Biochemist: The target is a STAS/SEC14 domain-containing protein from a Flavobacteriales bacterium, possibly just one domain: MAHDHIDTPVATVEYGDELVVVRFKAGVTLTVSGIVALLTARKRSVDRGPLPVLVLFPDDEMDFDLSMITTDHYKDHPVEGHSKALAWVTRNAHNDRFARLYFTYFPSPVPSAVFLEEAEARVWLRQVCG

The starting nanobody, numbered sequentially rather than by an antibody scheme, is: QWQLVESGGGLVQAGGSLRLSCTASGFTLRDFPMGWYRQTAGNEREWVALILDEELTSYADSVKGRFTISRDNAKNTVYLQMNSLKPEDTAVYYCTAAKFIGIGNWEFYWGQGTPVTVSS

Computed backbone of the complex, before any changes:
Amino acid sequence: MAHDHIDTPVATVEYGDELVVVRFKAGVTLTVSGIVALLTARKRSVDRGPLPVLVLFPDDEMDFDLSMITTDHYKDHPVEGHSKALAWVTRNAHNDRFARLYFTYFPSPVPSAVFLEEAEARVWLRQVCG
Amino acid sequence: QWQLVESGGGLVQAGGSLRLSCTASGFTLRDFPMGWYRQTAGNEREWVALILDEELTSYADSVKGRFTISRDNAKNTVYLQMNSLKPEDTAVYYCTAAKFIGIGNWEFYWGQGTPVTVSS
Repeated sequence: MAHDHIDTPVATVEYGDELVVVRFKAGVTLTVSGIVALLTARKRSVDRGPLPVLVLFPDDEMDFDLSMITTDHYKDHPVEGHSKALAWVTRNAHNDRFARLYFTYFPSPVPSAVFLEEAEARVWLRQVCG
Repeated sequence: QWQLVESGGGLVQAGGSLRLSCTASGFTLRDFPMGWYRQTAGNEREWVALILDEELTSYADSVKGRFTISRDNAKNTVYLQMNSLKPEDTAVYYCTAAKFIGIGNWEFYWGQGTPVTVSS
């Protein structure tokens, strides 16, 4: 099966056979509309069944408005159909605190964990998803 | 009664500085995500800055490097330090607080606004 690559305003999505990689773009403010575009693009892959997802932040500190952390993105855009587990790679303390704070307000509906480094995230995804 | 009151606005020349204050009464602002928005006539409110705690802040691209949001919990006050002001920064500035009231539910409090005019 050919790999799909999807480009959205806030992130790129690369579909592999056993893993989805989401890369947030450097220099782009995270907004509700940007996340809606990303999750809408993710819905189109529901027919593949749920896969482990690696979510990569850039090295830069991400910016976001108040609505980004006060909106339940999963309520209108459920992830269970396309995401088996979510591993967030935050790269720095700023992004790490943002990700952890968001999940405090909106517990993830699928197994999810936050890591500073990609290698640890990949190990965790293999352990949780087999 | 829960209130946010902004102050510190006024007229300033381009290149100048202002410090806006937003004082909360009836609640402790430490527990709330806080932000500054601004609005010009005929436009929607535009996000400017966000503070979640003293180390987690975020800024709109148009103000990054020039504006600094901070919080003084002893005074129950949030500040917006605005440096290197430009005529494009002319707006009414609003302070807001977001109260988490349950999964997926937030309650927003807004101040009355403080006008800032930056002359050429």

How does it sit?

Structural biologist: All structures and effects on binding here are computed predictions, not laboratory measurements. The binder's framework W47 and CDR2 residues L50, L52 and L56 gather around target F64. Binder D53 and E55 form salt bridges with target R97, while binder S58, Y59 and K64 engage target D63. CDR3 covers target L66, T70, Y105, F106 and P107.

Biochemist: How does a mutant with S to Y at position 58 and G to M at position 104 fare?

Structural biologist: Predicted binding erodes. Binder S58 hydrogen-bonds to target D63 and the F64 backbone, while binder G104 grazes target D72 and F106. The mutant cannot be placed reliably, and either larger side chain could be responsible.

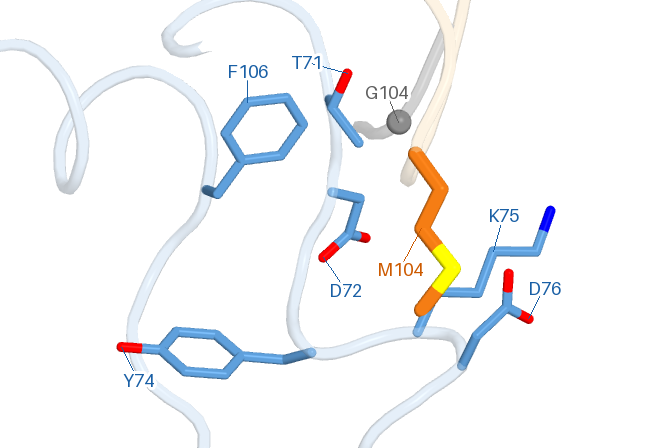
G to M at position 104, overlaid on the earlier pose, with the old residue gray, the new orange, and target residues including D72 and F106 blue. Only one of the repeated predictions is pictured each time, with dashes for its possible hydrogen bonds; the text follows the consensus of the predictions, so the two can differ.

Biochemist: Would P to L at position 33 make binding weaker or stronger?

Structural biologist: Weaker, by prediction. This CDR1 proline rests against target I69. Leucine yields no dependable pose, perhaps because the site needs a compact, rigid residue.

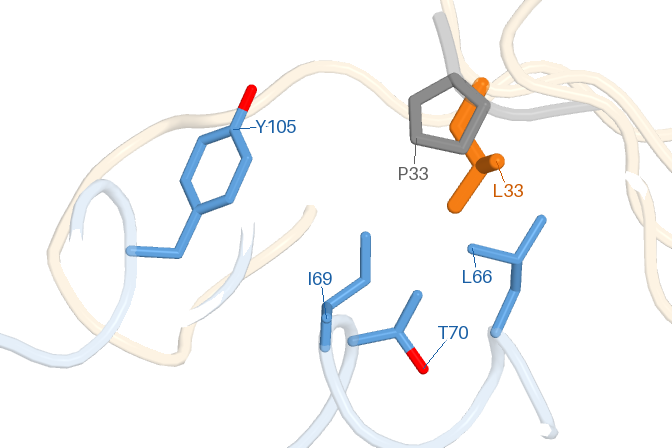
P to L at position 33, near target L66, I69, T70 and Y105.

Biochemist: Does L to K at position 56 raise binding?

Structural biologist: No, it is predicted to lower it. Binder L56 lies against target F64, H94 and R97. Lysine's placement is uncertain, but a positive charge probably suits neither the phenyl ring nor the arginine.

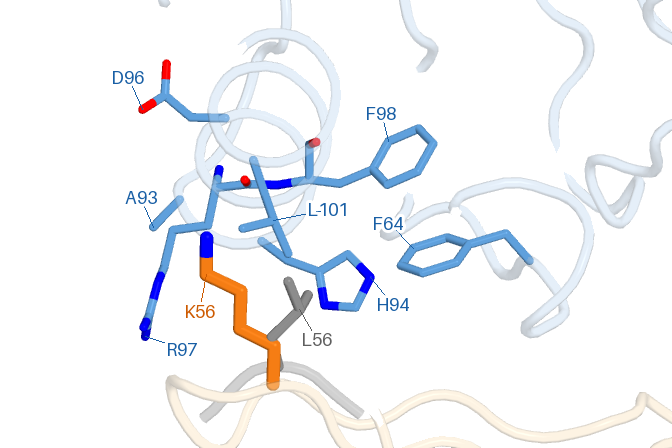
L to K at position 56, overlaid on the earlier pose near target F64, H94 and R97.

Biochemist: What does combining P to L at position 33 with G to M at position 104 do?

Structural biologist: It erodes computed binding and leaves the pose unresolved. Losing proline's contact with target I69 may be explanation enough, so methionine's effect is unknown. The starting sequence remains the working design.

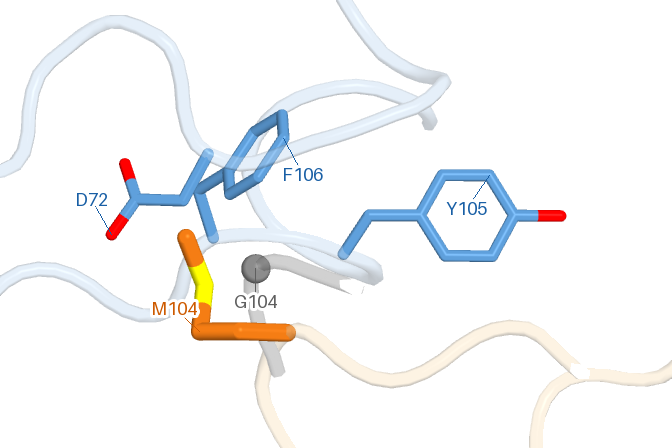
G to M at position 104, near target D72, Y105 and F106.

Biochemist: Would the mutant with W to F at position 106 bind more weakly or more strongly?

Structural biologist: More strongly, the prediction says, and it becomes the working design. This CDR3 residue loses its hydrogen bond to the target's T70 backbone but still contacts target T70, Y105 and F106. Binder P33 also gains contact with target Y105, so the smaller ring may let the surfaces settle together.

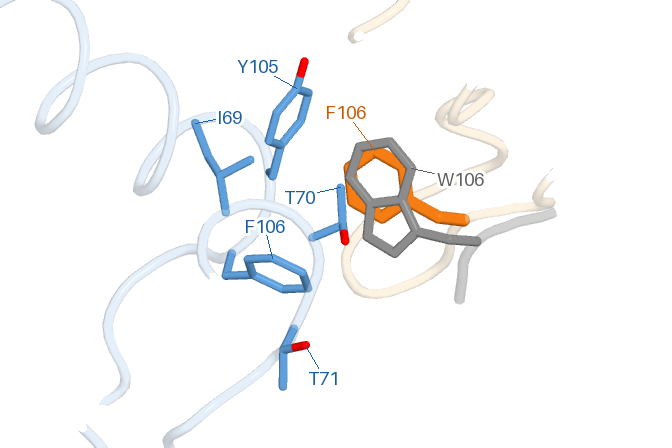
W to F at binder position 106, near target T70, Y105 and F106.

Biochemist: Say whether E to G at position 55 raises binding.

Structural biologist: It doesn't; predicted binding falls sharply, with no trustworthy pose. Glycine cannot make glutamate's salt bridge to target R97, and it may also loosen CDR2.

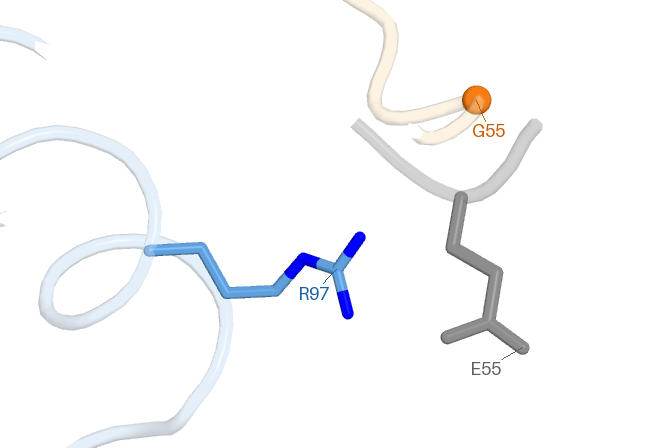
E to G at position 55, overlaid on the earlier pose near target R97.

Biochemist: Explain how P to G at position 33 changes binding.

Structural biologist: It greatly erodes modelled binding. In the working design, proline leans on target Y105; the mutant has no clear placement. Since leucine also does poorly, proline's particular shape seems to matter.

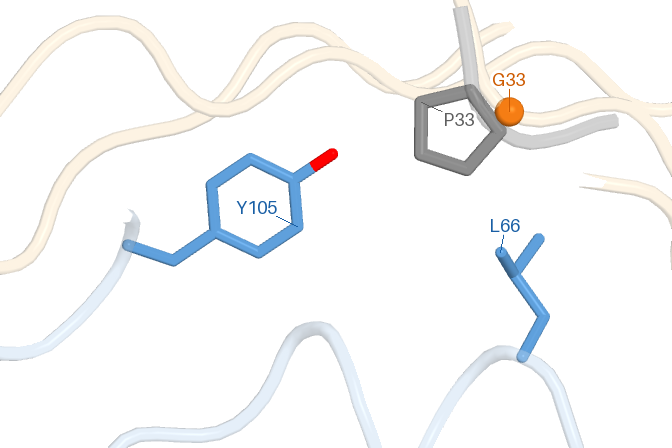
P to G at position 33, overlaid on the earlier pose near target L66 and Y105.

Biochemist: Weaker or stronger with T to S at position 57 and F to W at position 106?

Structural biologist: Much weaker, as computed, with an uncertain pose. Binder T57 only brushes target H94, whereas binder F106 sits against target T70, Y105 and F106. Restoring tryptophan undoes an earlier gain, though serine may share the blame.

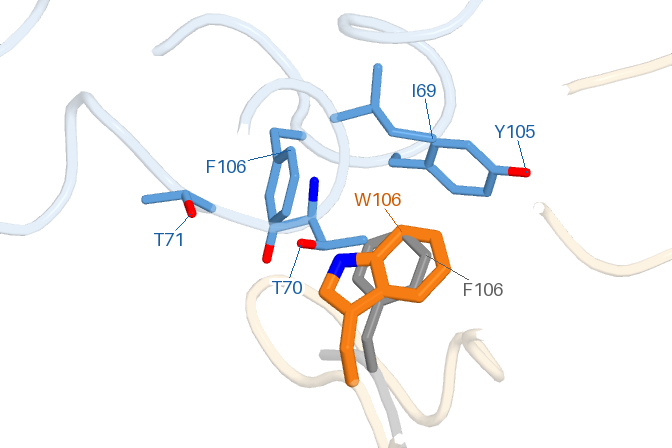
F to W at binder position 106, near target T70, Y105 and F106.

Biochemist: Does G to F at position 104 raise binding?

Structural biologist: No, expected binding drops steeply. Binder G104 skims target Y105 and F106, and the mutant finds no convincing fit. CDR3 may need glycine's backbone freedom or lack room for a ring.

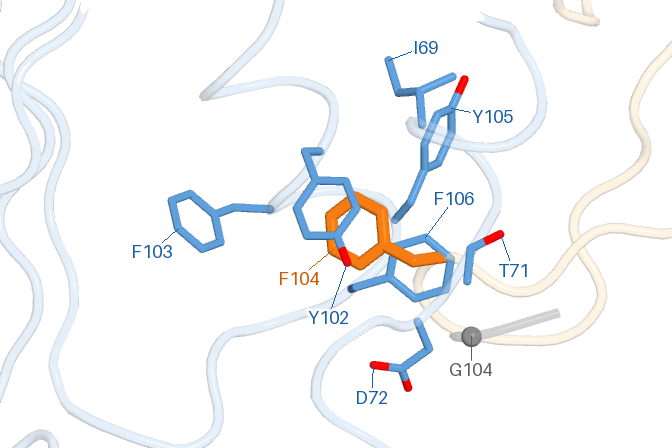
G to F at position 104, overlaid on the earlier pose near target D72, Y105 and F106.

Biochemist: How do L to V at position 52 and S to T at position 58 change binding?

Structural biologist: They boost predicted binding, and both join the working design. Valine keeps leucine's contact with target L101 but leaves F64 and I69. Threonine retains the hydrogen bond to the target's F64 backbone, loses the one to D63, and nestles against both residues. Binder P33 regains target I69. These branched side chains may fit more snugly, but neither can be credited separately.

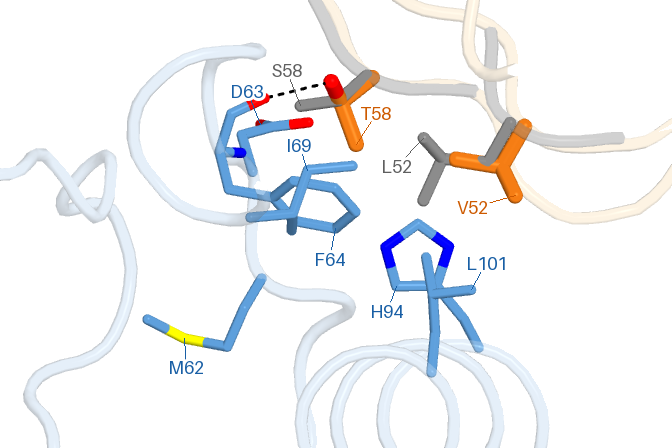
L to V at position 52 and S to T at position 58, near target D63, F64, I69 and L101.

Biochemist: Would D to G at position 53 weaken or strengthen binding?

Structural biologist: Weaken it greatly, by prediction, leaving no reliable pose. Binder D53 now has only marginal contact with target R97, so contacts hardly explain this. Its charge or its influence on CDR2's shape may matter.

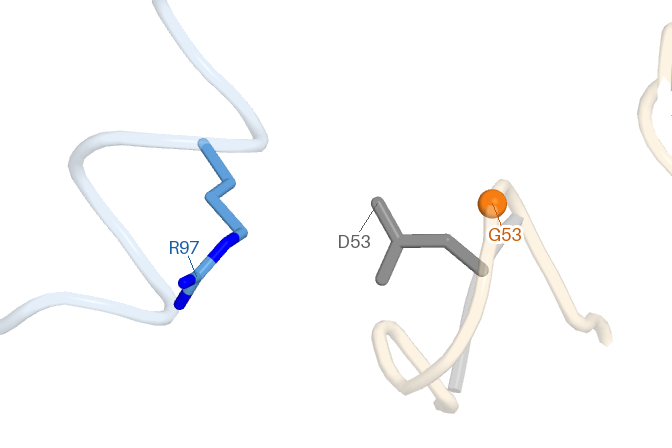
D to G at position 53, overlaid on the earlier pose near target R97.

Biochemist: Say whether T to M at position 57 raises binding.

Structural biologist: It doesn't; computed binding is about flat. Both residues scarcely reach target H94, suggesting a peripheral position. The working design keeps threonine.

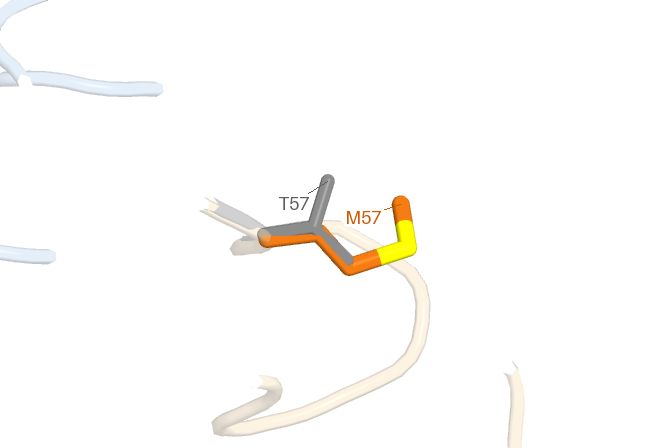
T to M at position 57, with no target residue close enough to draw.

Biochemist: What does A to Y at position 98 do to binding?

Structural biologist: It severely erodes it in the prediction. This CDR3 alanine already touches target L66. The mutant's pose is unresolved, but tyrosine is probably too large for the space.

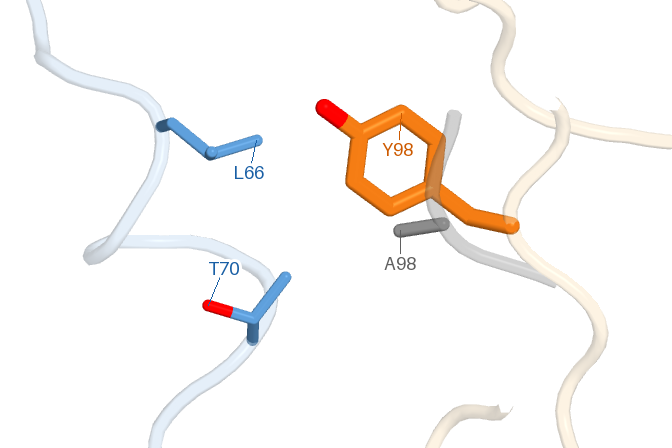
A to Y at position 98, near target L66 and T70.

Biochemist: Would Y to R at position 59 make binding weaker or stronger?

Structural biologist: Stronger, as modelled, so it enters the working design. Arginine keeps the backbone hydrogen bond to target D63 and adds a salt bridge. Binder W47 also reaches that aspartate, and binder D61's like charge is no longer close to it. These gains apparently outweigh losing the salt bridge between binder E55 and target R97.

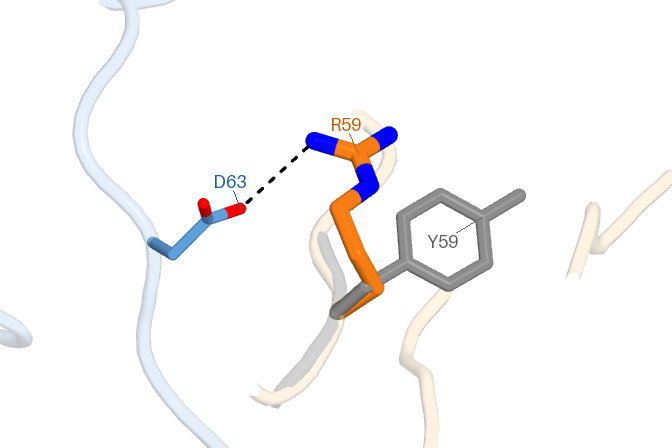
Y to R at position 59, near target D63.

Biochemist: Do L to K at position 56 and F to L at position 108 raise binding?

Structural biologist: No, predicted binding is far lower, with no credible pose. Binder L56 contacts target F64, H94, R97 and F98, and binder F108 covers target L66 and T70. Lysine is already unfavorable alone, so leucine's share is unclear.

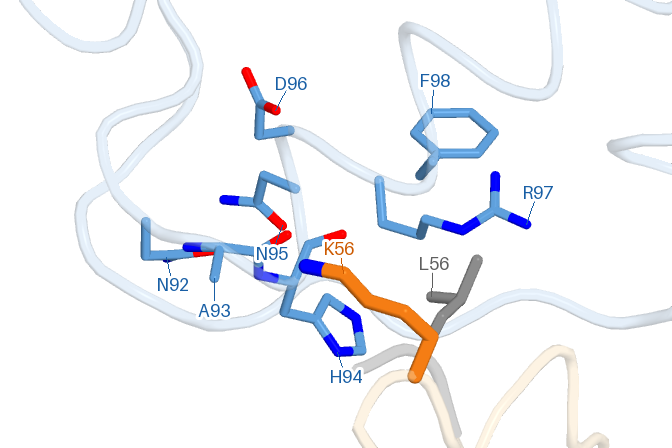
L to K at position 56, overlaid on the earlier pose near target H94, R97 and F98.

Biochemist: Which design is best overall?

Structural biologist: The one carrying V52, T58, R59 and F106. Its interface is confidently modelled, and it is predicted to bind far better than the start.

Its sequence is: QWQLVESGGGLVQAGGSLRLSCTASGFTLRDFPMGWYRQTAGNEREWVALIVDEELTTRADSVKGRFTISRDNAKNTVYLQMNSLKPEDTAVYYCTAAKFIGIGNFEFYWGQGTPVTVSS

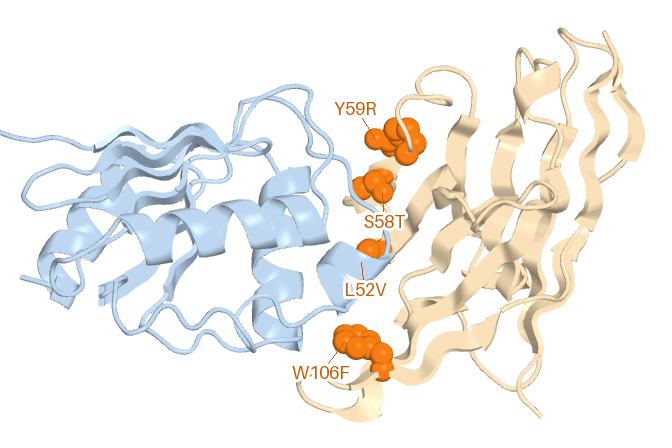
The final complex, with the target pale blue, the binder pale orange and side chains changed from the start as orange spheres.

Biochemist: What does this target want from a binder?

Structural biologist: The predictions favor a closely fitted hydrophobic center. Binder W47, L50 and L56 surround target F64, binder V52 meets target L101, and binder T58 combines packing with a hydrogen bond to the target's backbone. Aromatic binder residues F100, F106 and F108 cover the patch around target L66, T70 and Y105, with phenylalanine preferred over tryptophan at position 106.

They also favor complementary charges on either side: binder R59 facing target D63, and acidic D53 and E55 in the binder facing target R97. They disfavor lysine at binder position 56, aromatic bulk at 98 or 104, glycine at 53 or 55, and exchanging P33 for leucine or glycine.